Mutating a minibinder against a DUF192 domain-containing protein

The target is a DUF192 domain-containing protein from Halovenus carboxidivorans.

Target sequence: MSAPPLVLLDTGGYEETTVTVRSTNGTELGTVDVRIADTQTKRVIGLSRTDRLAANSGMLFVHETGGSKSYVMRNMSFAIDIIFIDGDGTITEVTTAQPPPDDEPPYTGIGQYVLEVPAGWAAERGVEPGDRVEIPDSVRAP

Starting binder: MAISIDKKMDKWSEEELKELIKELKEEVDPEELVELLVVRAKHMDNPEELARRFARILMEVFGDPELVEEFMDEVRR

The two are predicted to dock like this:
């Protein structure tokens, strides 16, 4: 509790949930506790105010429509996995994004949801494109 | 950490851009707000076009010419 990032005290604007990732065979590969970025402002802010992620914590970006989504690593001190998810909950791409020098190109993928977790989370659990993310109905895009 | 870039932000209405900037003003300090807008402008095909729209709104919302000049300088850097 001592000296937590101020962002934890400012979570009143973020709802939280847990998402589950499953293989195509239905095997549970892992779970992650996420803050939900479901407005333009929350998606614009992203994790820019976050100093660190706990091992099974992340952010779930919820977009109104599917298609190409782009993400940049600005002012970052640690790597993350970026997991792109289509509207059906199917993972389309998994990539690891490193903290860049300035002016790095965006990480782009196809999806309606994007899950950001600590780097290595996906590889450690065998998470691959084609796997499924269970997204609670309360979070799903209209 | 990663932040979302909407490559079609240049198609947003003036009201949508203004609402975003007003909400950011409530959540982040002006320096961070400028940085977030600079990133968006630079990732457009025509950064100057979106930047001028942002600059107009920044002046309206903050009333601070030096903030606006800093923003434009960063976009052009």
């Amino acid at each position: 509790m001592s000296a937590p990032p101020l962002v934890l005290l400012d979570t009143g604007g973020y709802e939280e949930t847990t998402v589950t990732v499953r293989s195509t065979n239905g095997t549970e590969l892992g779970t992650v506790d996420v803050r939900i970025a479901d407005t333009q402002t929350k998606r614009v802010i992203g994790l820019s105010r976050t100093d660190r992620l706990a091992a099974n914590s992340g952010m779930l970006f919820v977009h109104e429509t599917g298609g190409s989504k782009s993400y940049v690593m600005r002012n970052m001190s640690f790597a993350i996995d970026i997991i792109f998810i289509d509207g059906d909950g199917t993972i389309t791409e998994v990539t690891t994004a490193q903290p860049p020098p300035d002016d790095e190109p965006p990480y782009t993928g196809i999806g309606q949801y994007v899950l950001e977790v600590p780097a290595g989370w996906a590889a450690e659990r065998g998470v691959e494109p084609g796997d499924r993310v269970e997204i609670p109905d309360s979070v799903r895009a209209p | 950490m990663a932040i979302s870039i909407d490559k079609k932000m240049d198609k947003w209405s003036e009201e949508e851009l203004k609402e975003l900037i007003k909400e950011l003003k409530e959540e982040v300090d002006p320096e961070e707000l400028v940085e977030l807008l600079v990133v968006r402008a630079k990732h457009m095909d025509n950064p100057e076009e979106l930047a001028r729209r942002f600059a107009r709104i920044l002046m309206e919302v903050f009333g601070d010419p030096e903030l606006v000049e800093e923003f434009m300088d960063e976009v052009r850097r």

All structures and outcomes here are computed rather than measured, with each effect judged by comparing interface scores from structure prediction.

The first variant changes the binder's Leu24 to Met and Val28 to Ser, and predicted affinity falls. Leu24, in helix 1, originally rests against the target's Thr41, Val44 and Ile45, while Val28, in the following loop, meets target Ile45 and Arg49. The variant cannot be placed reliably. Thinning this hydrophobic cover may hurt, but neither mutation can be blamed individually.

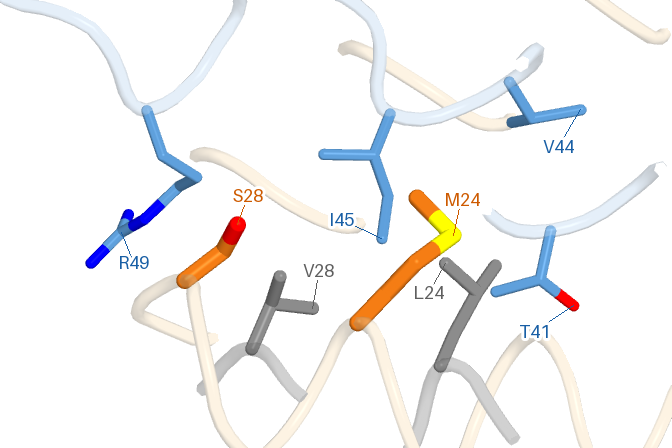
Leu24 to Met and Val28 to Ser, with old side chains in gray, new ones in orange and target Thr41, Val44, Ile45 and Arg49 in blue. These views use one predicted model apiece and draw its polar contacts as dashes; only those that persist from model to model count as bonds in the text.

Glu27 to Gln, in helix 1, leaves the score about level. The glutamate touches target Ile45 and makes a backbone hydrogen bond to target Arg49. Glutamine keeps the shape without the charge, but the pose is too uncertain to read its contacts. The starting design remains the running best.

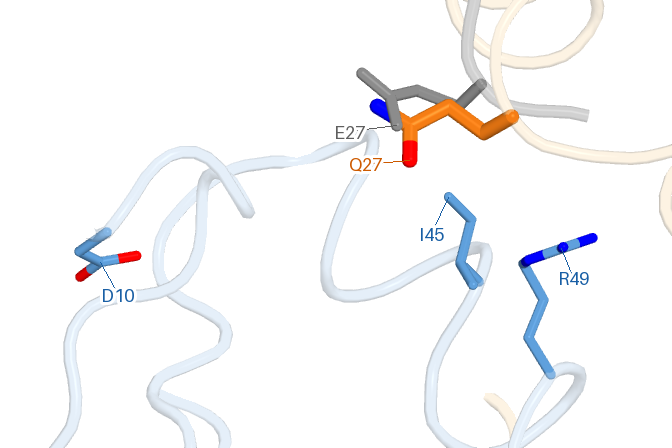
Glu27 to Gln near target Asp10, Ile45 and Arg49.

Arg40 to Leu, in helix 2, gives a predicted gain and becomes the running best. Arginine lies against target Val44 and hydrogen-bonds to its backbone, whereas leucine keeps only the nonpolar contact. A compact hydrophobic group probably suits that valine better than a long, charged one. Target Val72 also trades contact with binder Ile3 for binder Val39.

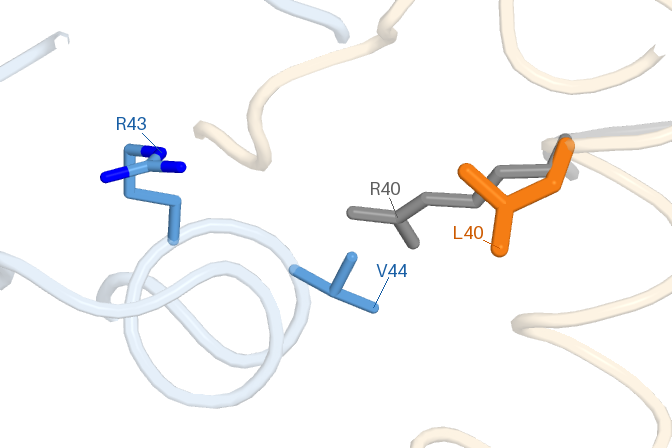
Arg40 to Leu beside target Arg43 and Val44.

With Glu32 to Gln, also in helix 2, predicted affinity rises again, and the mutation is kept. In the running best, the glutamate only grazes target Ser48 and Arg49. Glutamine, which can donate as well as accept, hydrogen-bonds to that serine. Binder Ala2 also gains a backbone hydrogen bond with target Leu47, so the benefit may partly reflect a better-seated binder strand.

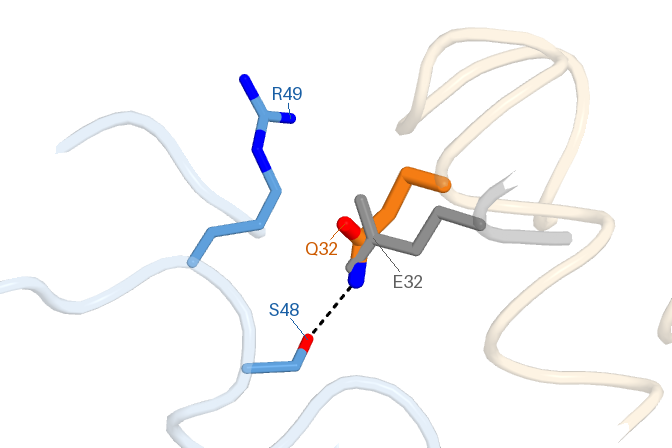
Glu32 to Gln beside target Ser48 and Arg49.

Combining Ile3 to Tyr with Gln32 to Ile is inferior by the score. On the binder's strand, tyrosine keeps the backbone bond to target Val72, but its side chain leaves target Val44 and Ile45 for Val72 and Arg74. Ile32 cannot hydrogen-bond through its side chain and hardly reaches target Ser48. Either change could be responsible, and both are dropped.

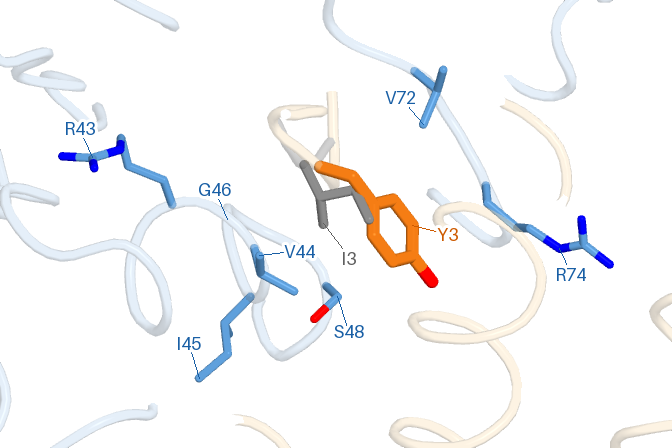
Ile3 to Tyr among target Val44, Ile45, Val72 and Arg74.

Asn46 to Asp makes no real difference to the score and is not kept. Neither residue makes lasting contact with the target from this binder loop. The hydrogen bond from binder Gln32 to target Ser48 disappears, which suggests that this bond alone is not decisive.

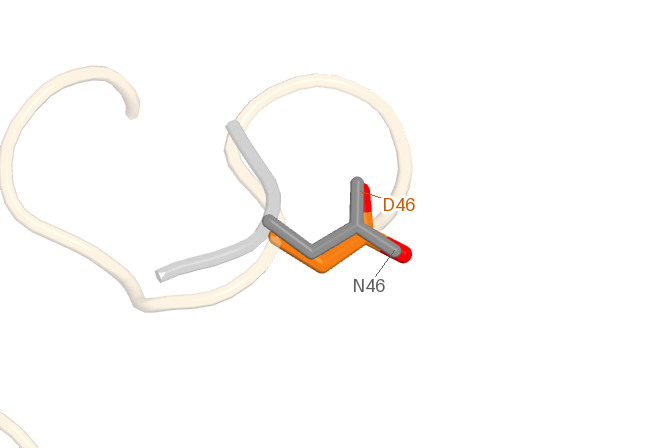
Asn46 to Asp, with no target residue near enough to show.

Ser4 to Thr brings a large predicted loss. Serine sits in the binder's strand, sharing a backbone hydrogen bond with target Arg43 and fitting against target Arg43, Phe61 and Tyr71. Threonine adds just a methyl group, yet no dependable pose emerges. The likely reading is that this spot has no room for a branched side chain.

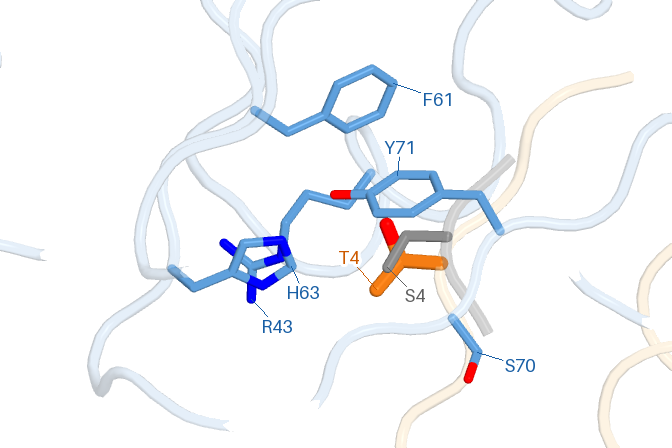
Ser4 to Thr among target Arg43, Phe61 and Tyr71.

The Met1 to Phe variant is expected to be a weaker binder. Both side chains touch target Ser48 and Arg74, but only with methionine does the backbone hydrogen-bond to target Met73 and Arg74. The rigid ring may keep the tip of the binder's strand from pairing.

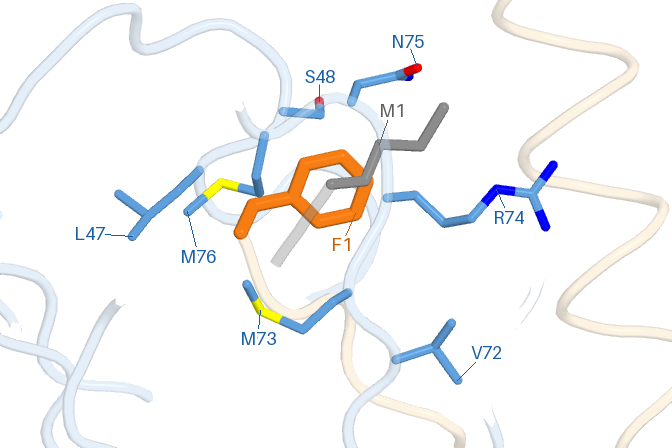
Met1 to Phe near target Ser48, Met73 and Arg74.

Glu27 to Phe also lowers predicted affinity. The ring keeps contact with target Ile45 and adds target Thr41, but the backbone bond to target Arg49 is gone. Whether the cost comes from that loss or from the ring's bulk is unclear from this comparison.

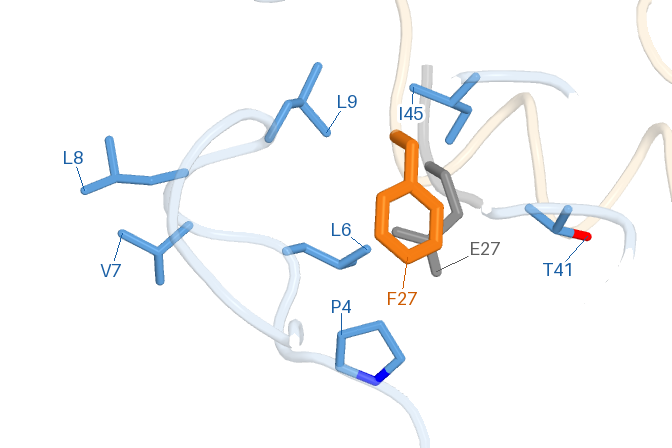
Glu27 to Phe near target Leu9, Thr41 and Ile45.

Ala2 to Phe together with Leu33 to Ala is superior by the score, and both enter the running best. On the binder's strand, alanine's side chain reaches only target Leu47 and Met76. Phenylalanine extends into a largely hydrophobic pocket also lined by target Phe61, Tyr71, Met73, Ile80, Ile82 and Glu116, keeping the backbone bond to Leu47 but losing the one to Val72. Binder position 33, in helix 2, has no persistent target contact either way. Pocket filling is the plausible explanation, though this pair cannot establish it.

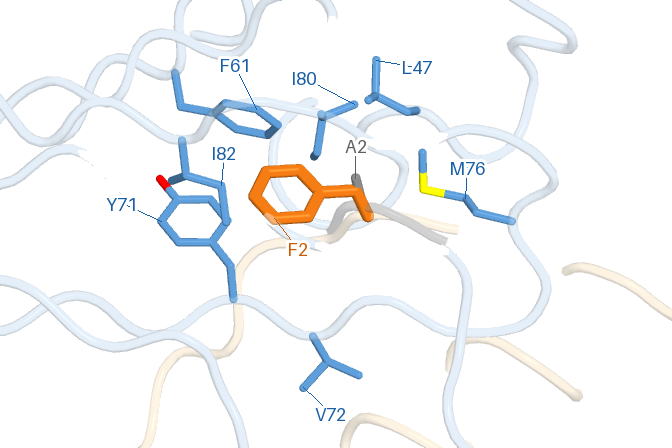
Ala2 to Phe among target Leu47, Phe61, Tyr71, Met76, Ile80 and Ile82.

Ile3 to Met raises predicted affinity and is carried forward. Both residues touch target Val44 and form a backbone hydrogen bond with target Val72, while binder Gln32 now settles against target Ser48. An unbranched, flexible chain may fit more easily, but the contacts do little to explain the gain.

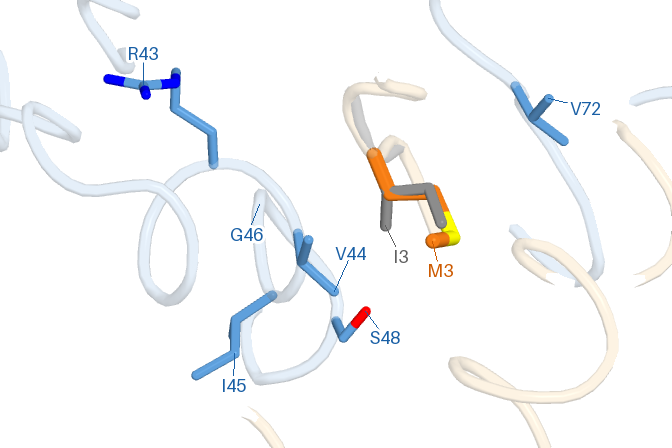
Ile3 to Met near target Val44, Ile45 and Val72.

Ile5 to Val, just past the binder's strand, is neutral by the score and is not adopted. Valine preserves both the backbone bond to target Ser70 and the nonpolar contact with target Val72, so isoleucine's extra carbon seems dispensable.

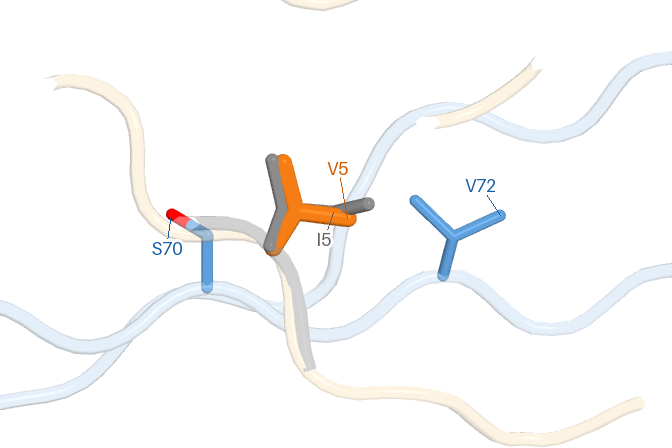
Ile5 to Val beside target Ser70 and Val72.

Pairing Ile5 to Thr with Glu23 to Tyr makes predicted affinity fall sharply. The more polar Thr5 loses target Val72 and only brushes target Ser70. In helix 1, Glu23 hydrogen-bonds to target Thr41, whereas tyrosine lies against target Ile45 and Arg49. The whole pose shifts, and binder Met1 and Phe2 lose their backbone bonds to target Arg74 and Leu47. Disrupted strand pairing probably matters, but it cannot be pinned on either mutation.

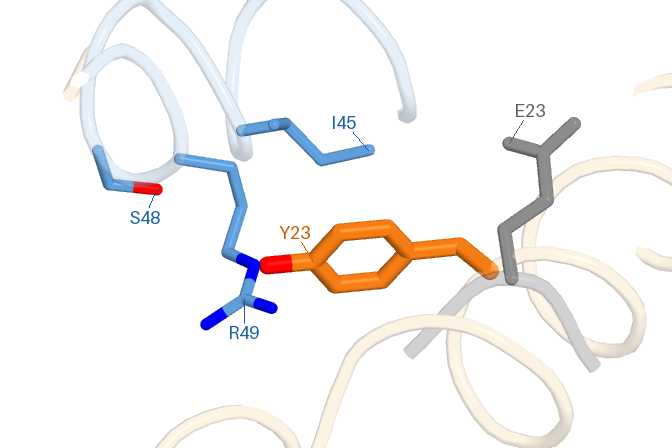
Glu23 to Tyr near target Ile45, Ser48 and Arg49, with the old binder overlaid on the new pose.

For Trp12 to Tyr, in a binder loop, predicted affinity holds steady. Tryptophan leans on target Gln40, while tyrosine hydrogen-bonds to it and binder Met9 comes into contact with it too. The two arrangements appear interchangeable, and tryptophan stays.

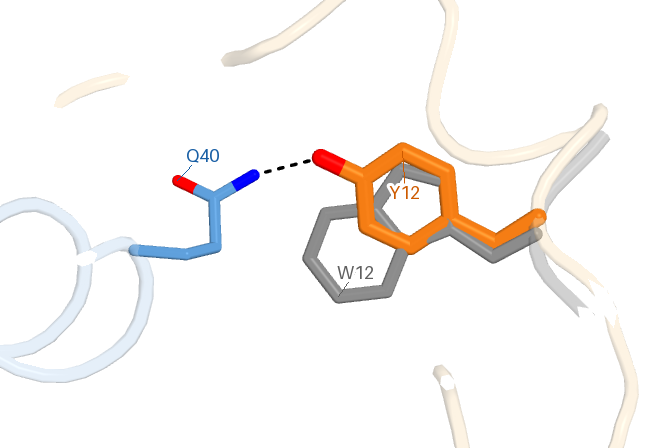
Trp12 to Tyr beside target Gln40.

Glu27 to Met scores about the same as the running best and is left out. Here the glutamate has both a salt bridge and a backbone bond to target Arg49. Methionine gives these up, keeps target Ile45 and adds target Lys42. Since glutamine is also tolerated, charge seems optional, and phenylalanine's predicted loss more likely reflects its rigid bulk.

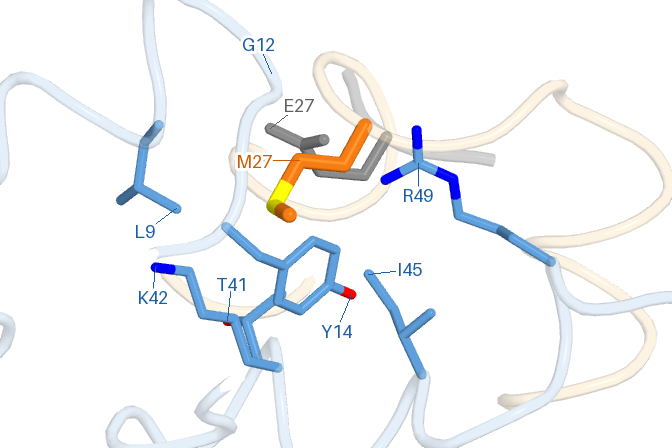
Glu27 to Met near target Lys42, Ile45 and Arg49.

Reverting Phe2 to Ala is a predicted loss, so phenylalanine stays. Alanine recovers the backbone bond to target Val72, but vacates most of the pocket, touching only target Leu47 and Met76. With binder Ala33 still in place, this isolates the ring's contribution and supports pocket filling as the source of the earlier gain.

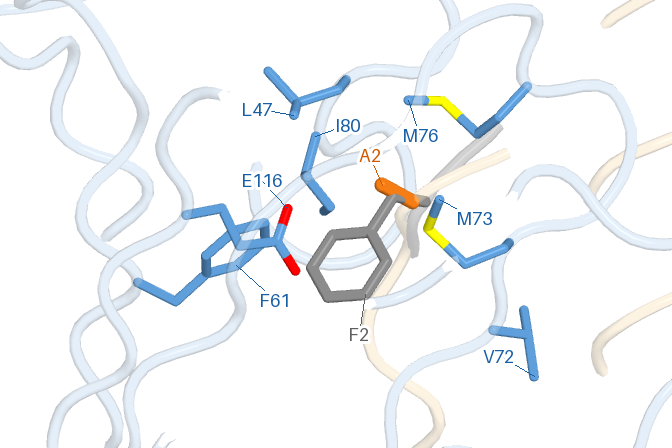
Phe2 to Ala among target Leu47, Phe61, Met73, Met76 and Ile80.

The best design overall carries Ala2 to Phe, Ile3 to Met, Glu32 to Gln, Leu33 to Ala and Arg40 to Leu. It is expected to be a far stronger binder than the start, and its modelled interface is confident.

Final binder: MFMSIDKKMDKWSEEELKELIKELKEEVDPEQAVELLVVLAKHMDNPEELARRFARILMEVFGDPELVEEFMDEVRR

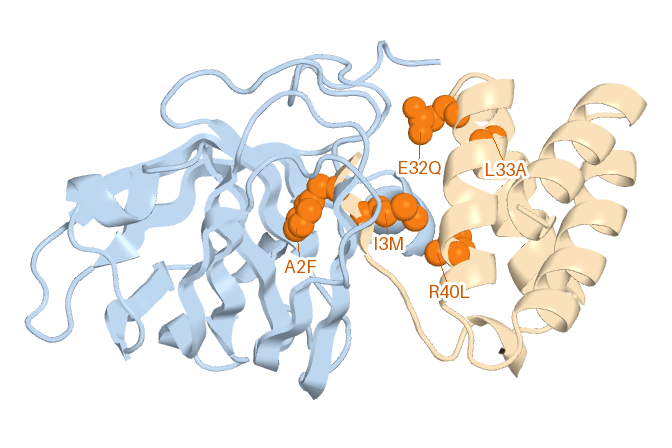
The final complex, with the target in pale blue, the binder in pale orange and side chains that differ from the start as orange spheres.

The predictions favor a binder whose first five residues form backbone bonds with target Arg43, Leu47, Ser70, Val72 and Arg74. Along that stretch they favor methionine at binder positions 1 and 3, phenylalanine at 2 to fill the pocket, a small serine at 4, and isoleucine or valine at 5. On the binder's helices, they favor Leu40 against target Val44 and a neutral Gln32 near target Ser48, with Leu24 and Val28 retained over target Ile45 and a flexible side chain at 27.

They disfavor threonine at binder position 4 most clearly, along with alanine at 2 and phenylalanine at 1 or 27. Met24 with Ser28, Tyr3 with Ile32, and especially Thr5 with Tyr23 are predicted to weaken binding, though only as pairs.